The starting design was an antibody Fv, with heavy and light variable domains, modelled against a Campylobacterales transposase or possibly one domain of it. All structures and outcomes here were computed, so experiments could show different effects on binding.

Target sequence: MKDTLLKEAYKLRFEYFNLYETKQNRWHEKYKNHKLYETVKHSFKYDYKQIGQMMPKLIEEYKISQ

Starting design: VH: DVKLQESGGGLVQPGGSLKLSCAASGFTFSDYNMSWVRQTPEKRLEWVAYIRAIDGSTYYPDTVKGRFTISRDNAKNTLYLQMNSLKEDTAMYYCARPNYYSDESDDGQVWGAGTTVTVSS VL: DIQMTQSPSSLSASLGGKVTITCKASQDIYYLIAWYQHKPGKGPRLLIHYADTLQPGIPSRFSGSGSGRDYSFSISNLEPEDIATYYCLQLQFPRTFGGGTKLEIK

Predicted starting complex, target first:
């Protein structure tokens, strides 16, 4: 997988659940102006088993909306 | 200083049980996900348990699922690993704070020194 | 569970040289991989997380790359302190380590 947007989306999501878990306001403050902010937030409803299938779909929706 | 200290290792017979403890200090324990990792006599590392800070969710590999239980007591700053039905589980067991990215100096990954579990007849 | 195949299992290289270690996952892991250094008598030391991001304090002669199922870790300008065993760890759940690579400096 070489899609730069997809890589960045997985990174932001990983940080939310692994680095900012009890400090989630810090994650929002860090990324609220990021182009993928809303896309990554929508991904929070998917668990680790689902995210591999769903994140590419969310990124395609983002690309279409640009 | 951030510090993790494991205890409770020892010699146990196959089929037996053992409970490991990990005392944490130097950080707000309740804010951090915690993990147990073991090193086998063959020098392989195996991740064996993980517990999330926010909701207490736990994760295990198939090799220990159903036999091992990770738990935490935030009031005592202590992490536990209950190990049941022991079999090919001989290893050095490490308690770990698995922080993989941080923009704060004290959020880094921390490991304990380990405690040895030997399963032998 | 995701299996990680790490290669080679051992390596011998010269001071000042460069080595590369690879890990192949049994399925796509979406850059969710970390690289560890482990020396006898010490706990593992995190070097790189998220495939290519150096942990604070880790020298830039350590690097990582890859995508999909295929990931690489390199050490350039080898120093005597780099003698260790190196492991990849995939970061989905349940997390699994590669089999390790023992590095010796000749």
């Amino acid at each position: 997988m070489k899609d730069t947007l997809l890589k960045e989306a997985y990174k932001l999501r990983f940080e939310y659940f692994n680095l900012y878990e009890t400090k989630q306001n810090r994650w929002h403050e860090k990324y609220k102006n990021h182009k993928l902010y809303e896309t990554v937030k929508h991904s929070f409803k998917y668990d680790y088993k689902q995210i591999g299938q769903m994140m590419p779909k969310l990124i395609e929706e983002y690309k279409i909306s640009q | 200083d951030v510090k993790l200290q494991e205890s409770g290792g020892g010699l146990v017979q196959p089929g037996g049980s053992l409970k490991l403890s990990c005392a944490a200090s130097g950080f707000t324990f309740s804010d951090y996900n915690m993990s147990w990792v073991r090193q086998t006599p063959e020098k392989r590392l195996e991740w064996v348990a993980y517990i999330r800070a926010i909701d207490g969710s736990t994760y295990y590999p198939d090799t220990v699922k159903g036999r091992f239980t990770i738990s935490r007591d935030n009031a005592k700053n202590t992490l536990y690993l209950q190990m049941n039905s022991l079999k090919e589980d001989t290893a050095m067991y490490y308690c770990a704070r698995p922080n993989y990215y941080s923009d704060e100096s004290d959020d880094g990954q921390v490991w304990g020194a380990g405690t040895t579990v030997t399963v032998s007849s | 569970d995701i299996q990680m195949t790490q290669s080679p299992s051992s390596l011998s290289a010269s001071l000042g040289g460069k080595v590369t270690i690879t890990c192949k996952a049994s399925q796509d892991i979406y850059y969710l991989i970390a690289w560890y250094q482990h020396k006898p008598g010490k706990g593992p030391r995190l070097l790189i997380h998220y495939a290519d991001t150096l942990q604070p304090g880790i020298p830039s002669r350590f690097s990582g790359s890859g995508s999909g199922r295929d990931y690489s870790f390199s050490i350039s300008n080898l120093e005597p302190e780099d003698i260790a065993t190196y492991y990849c760890l995939q970061l989905q759940f349940p997390r699994t380590f590669g089999g390790g690579t023992k590095l010796e400096i000749k």

With residues numbered sequentially along each chain, the light chain lay along a target helix carrying K7, Y10, K11 and F14. Light Y30, Y31 and Y50 covered the region around target K7, Y10 and K11, while light L32 and L91 rested against target F14. Light D52 formed a salt bridge with target K7, and light R95 hydrogen-bonded to target N18. The heavy chain met the following loop and helix, where heavy N33 hydrogen-bonded to target E21, heavy E104 paired with target K23 and R26, and heavy D107 also paired with target K23.

Light T53E, in CDR-L2, ranked higher than the starting design and became the running best. The threonine had only grazed target K11, whereas the glutamate lay against it and formed salt bridges with target K7 and K11. These lysines sit one helical turn apart, and an acid reaching both probably outweighed any repulsion from nearby target E8. Heavy D31 also gained a salt bridge with target K23, and light Y50 traded its hydrogen bond to the target K11 backbone for one to target E15.

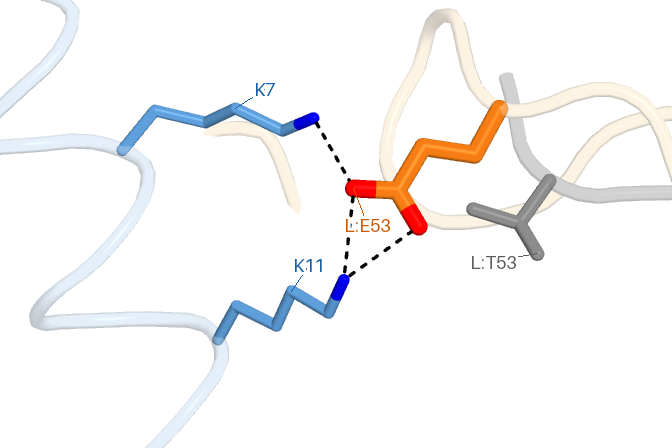
Light T53E with target K7 and K11, with the old side chain in gray, the new one in orange and target residues in blue. Dashes in these pictures mark polar contacts in a single prediction; a bond that most other predictions lack is treated as absent in the text.

Heavy Y101S, in CDR-H3, raised predicted affinity and was carried forward. The tyrosine had rested against target L19 and Y20, while the serine only brushed L19. Heavy E104 also lost its salt bridge with target R26, and heavy D31 fitted less closely against target K23. These losses did not explain the gain, although a smaller residue may have eased crowding in the loop.

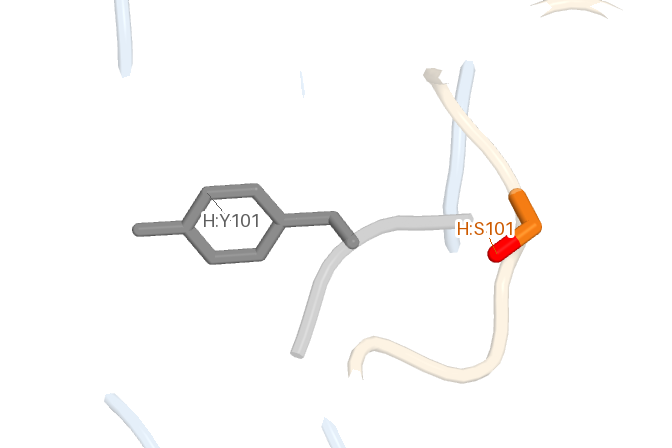
Heavy Y101S, with the old binder laid onto the new pose and no target residue close enough to be drawn.

Heavy R52K, in CDR-H2, ranked level with the running best and was not kept. The arginine had hydrogen-bonded to the backbone of target F17, and the lysine instead formed a salt bridge with target E21. The two interactions appeared to be of similar value.

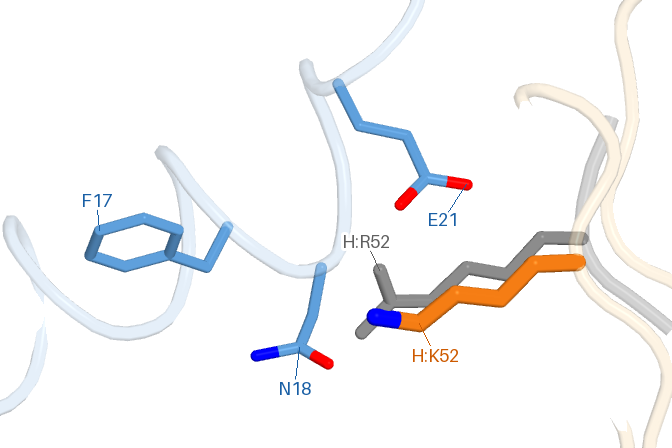
Heavy R52K with target F17, N18 and E21.

The mutant combining heavy I54K/Y100S with light Y31K/R95K ranked far lower, and no reliable placement on the target emerged. In the running best, heavy I54 had lain against target E21 and T22, heavy Y100 against target L19, and light Y31 against target K7 and Y10, while light R95 skimmed target F14. Removing nonpolar surface and adding lysines opposite a lysine-rich target were both plausible causes, but no single mutation could be blamed.

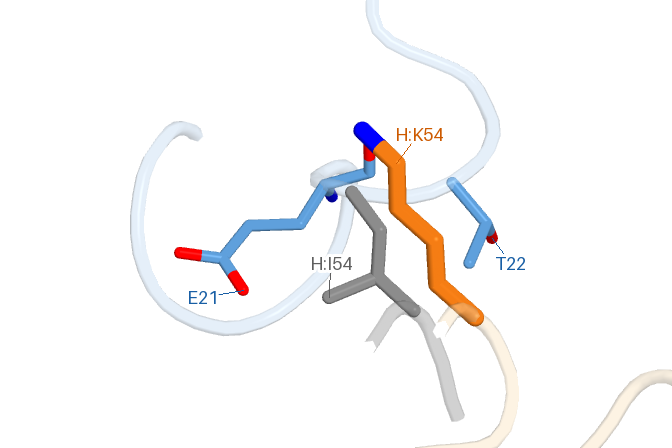
Heavy I54K, with the mutant laid onto the earlier design's pose, beside target E21 and T22.

Predicted affinity was essentially unchanged by heavy I54L, so the isoleucine stayed. The leucine contacted target Y20 in place of E21 and T22, suggesting that this CDR-H2 position could place either aliphatic side chain against the target loop.

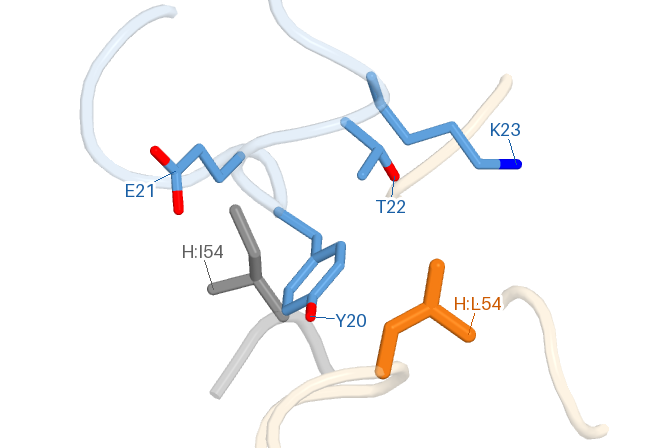
Heavy I54L with target Y20, E21, T22 and K23.

Heavy S102D, in CDR-H3, ranked lower than the running best. The serine's backbone had hydrogen-bonded to the backbone of target L19, and the aspartate gave this up for a salt bridge with target R26. The new charge pair may have been too little to offset the lost bond and the cost of stripping water from the acid.

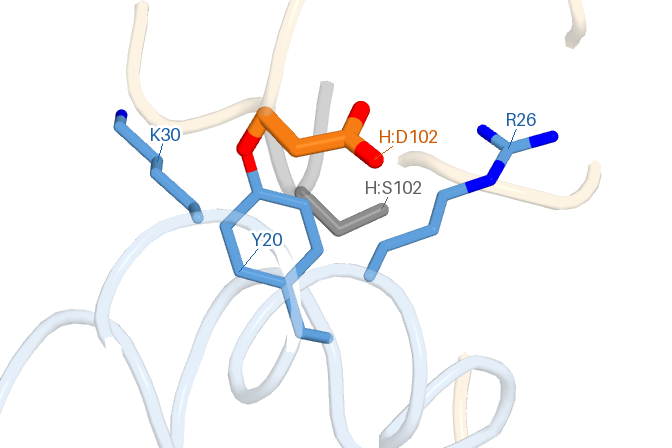
Heavy S102D, with the old binder laid onto the new pose, beside target Y20, R26 and K30.

Heavy G56S/N99G together with light I29V/R95Q ranked higher, and all four mutations entered the running best. Only light R95, in CDR-L3, had touched the target, marginally at F14, and none of the new residues made a lasting contact. The binder settled into a different position, bringing heavy D31 against target K23, while heavy D103 lost a salt bridge with target R26 and light Y30 left target I51. Altered loop shape or the removal of a positive charge may have helped, but the contacts did not single out a cause.

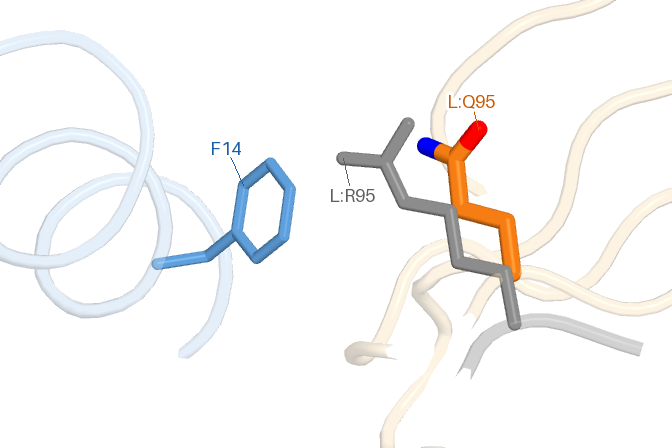
Light R95Q with target F14.

With light E53I, predicted affinity was far lower. The glutamate had lain against target K7 and K11 and paired with their charges, whereas the isoleucine hardly reached either. Like the original threonine, it was branched and uncharged, which pointed to the carboxylate as the useful feature here.

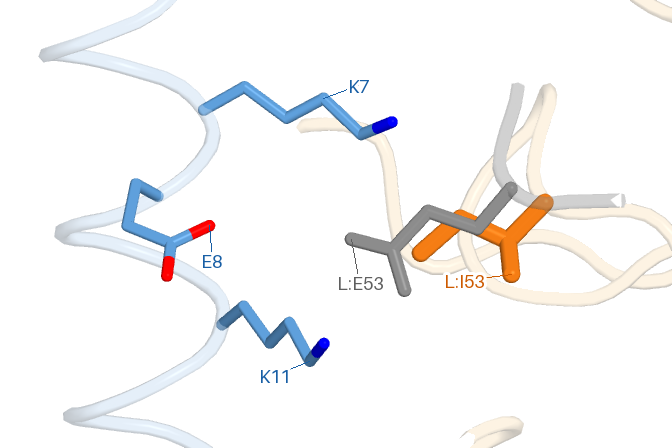
Light E53I with target K7, E8 and K11.

Light E53D ranked about the same as the running best, which kept its glutamate. The shorter aspartate preserved the salt bridges with target K7 and K11, though it no longer lay closely against them. Charge therefore seemed to matter more than length at this position.

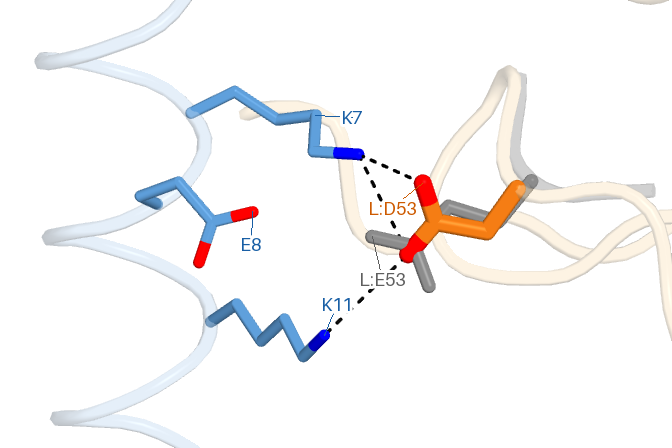
Light E53D with target K7, E8 and K11.

Heavy D31S/R52Y/S101R/S102K ranked lower. Heavy S31 lost the aspartate's salt bridge with target K23. Heavy R52 had by now paired with target E21, and the tyrosine replaced that pairing with a hydrogen bond to the target N18 backbone. Neither new basic residue in CDR-H3 found a stable partner, where heavy S101 had skimmed target E15 and K30 and heavy S102 had been free. As the binder moved, light D28 and Y30 gained contact with target Y48, but heavy N33, heavy I54 and light E53 lost contacts. The lost charge pairs may have contributed, although the mutations could not be separated.

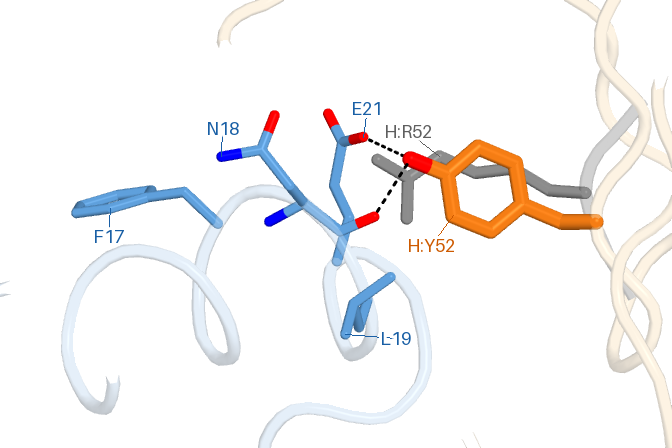
Heavy R52Y, with the old binder laid onto the new pose, beside target F17, N18, L19 and E21.

Heavy Q109P left predicted affinity about where it was and was not adopted. Neither residue at this CDR-H3 position engaged the target. A salt bridge appeared between heavy D103 and target K30, without evident benefit.

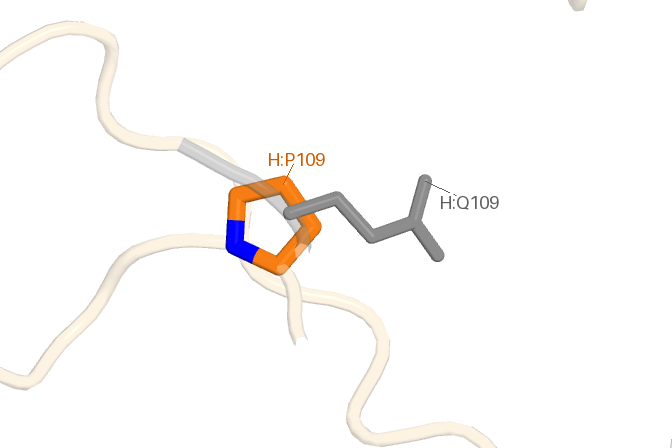
Heavy Q109P, with no target residue close enough to be drawn.

Heavy Y32F/I54V/D103G with light I33V lowered predicted affinity. Heavy F32 brushed target K23 where the tyrosine had made no regular contact, and heavy V54 lay against target E21 rather than T22. Heavy G103 lost the aspartate's faint contact with target K30, while light position 33 stayed out of the interface. These small differences did not clearly account for the decline.

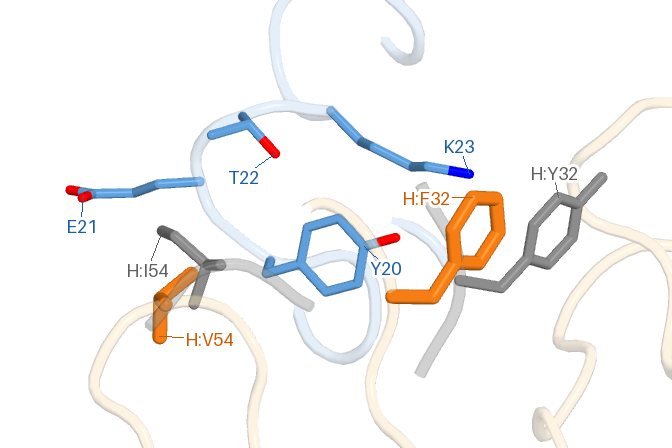
Heavy I54V and Y32F with target Y20, E21, T22 and K23.

Light D52E, in CDR-L2, ranked lower than the running best. The aspartate had formed salt bridges with target K2 and K7, but the glutamate merely rested against K7. Its extra methylene probably carried the carboxylate out of position, making this site more sensitive to length than light position 53.

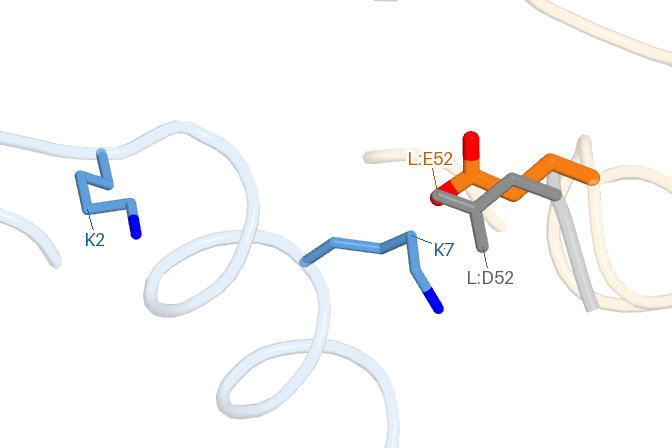
Light D52E with target K2 and K7.

For light Y31H, in CDR-L1, predicted affinity was far lower. The tyrosine had spanned target K7 and Y10, while the smaller, more polar histidine kept only K7. The binder moved, bringing light H49 against target F14 and costing light E53 its salt bridge with target K7 and its close fit against K11. The larger ring probably helped hold the light chain in register on the helix, consistent with the far lower ranking of the combined mutant containing light Y31K.

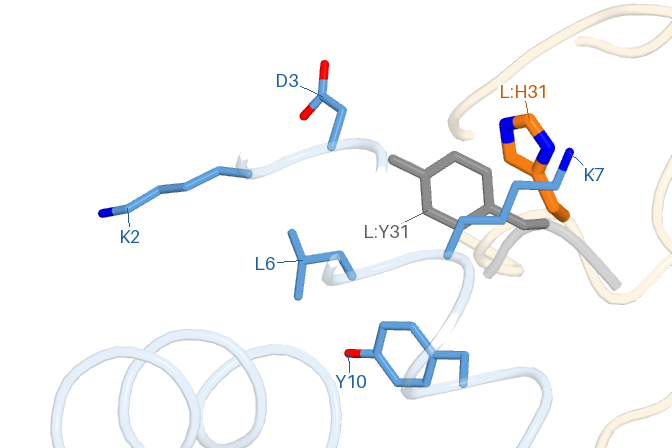
Light Y31H with target K2, D3, L6, K7 and Y10.

Light L32I, also in CDR-L1, made no appreciable difference to the ranking, and the leucine was retained. Both residues sat against target F14, which apparently accepted either hydrophobic shape. New contacts from light D28 to target Y48, and from light Y30 to target Y48 and I51, brought no clear gain.

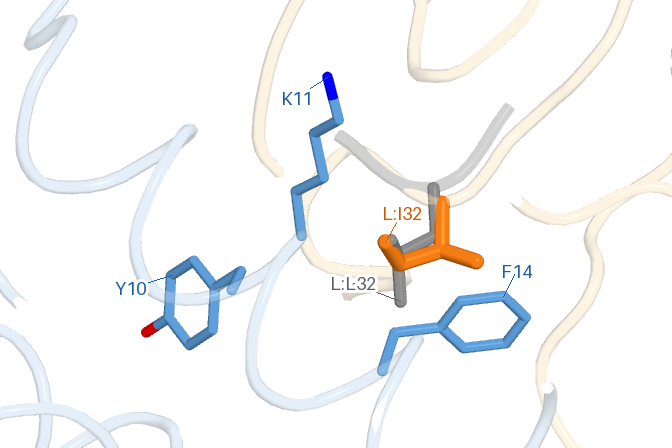
Light L32I with target Y10, K11 and F14.

Light Y50F, in CDR-L2, ranked lower. The phenylalanine kept the ring against target K11 and F14 but lacked the hydroxyl that had hydrogen-bonded to target E15. That loss was the likely cause, and a new salt bridge between heavy D103 and target K30 did not make up for it.

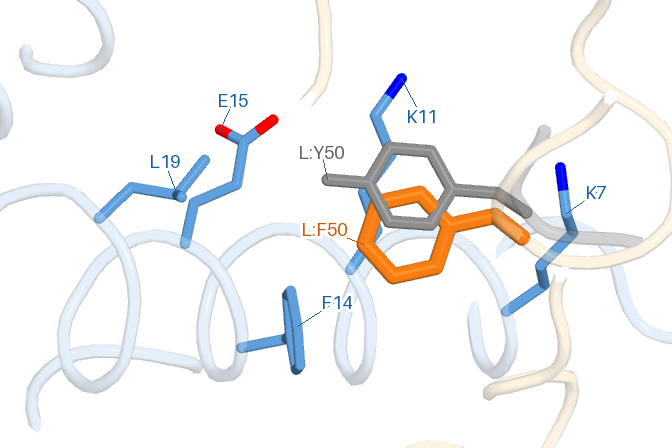
Light Y50F with target K7, K11, F14, E15 and L19.

The best design overall carried heavy G56S/N99G/Y101S and light I29V/T53E/R95Q. It ranked far higher than the starting design, and its interface was predicted with moderate confidence.

Final design: VH: DVKLQESGGGLVQPGGSLKLSCAASGFTFSDYNMSWVRQTPEKRLEWVAYIRAIDSSTYYPDTVKGRFTISRDNAKNTLYLQMNSLKEDTAMYYCARPGYSSDESDDGQVWGAGTTVTVSS VL: DIQMTQSPSSLSASLGGKVTITCKASQDVYYLIAWYQHKPGKGPRLLIHYADELQPGIPSRFSGSGSGRDYSFSISNLEPEDIATYYCLQLQFPQTFGGGTKLEIK

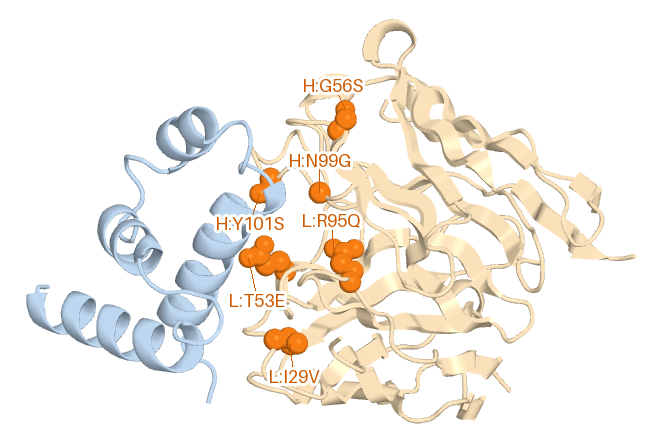
The whole final complex, with the target in pale blue, the binder in pale orange and the side chains that differ from the start as orange spheres.

Overall, the predictions favored a light chain that met the target's K7–E15 helical face with acids and aromatic rings. Target K7 and K11 were best served by an acid of either length at light 53, and target K2 and K7 by aspartate at light 52. Tyrosine was preferred at light 31, across target K7 and Y10, and at light 50, where the ring covered target K11 and F14 and the hydroxyl reached target E15. Target F14 accepted leucine or isoleucine at light 32. Light Y30 and L91 completed this surface but were not varied.

On the heavy chain, the favored arrangement placed arginine or lysine at position 52 near target E21, isoleucine or leucine at 54 against the target loop, and serine rather than tyrosine at 101. Heavy D31 paired with target K23, heavy N33 bonded to the target N18 backbone and heavy Y100 lay against target Y20, although none was tested alone. The predictions argued against uncharged branched residues at light 53, a longer acid at light 52, histidine at light 31, loss of the light Y50 hydroxyl and aspartate at heavy 102. Both combined mutants that added positive charge also ranked lower, though charge was never isolated as the cause.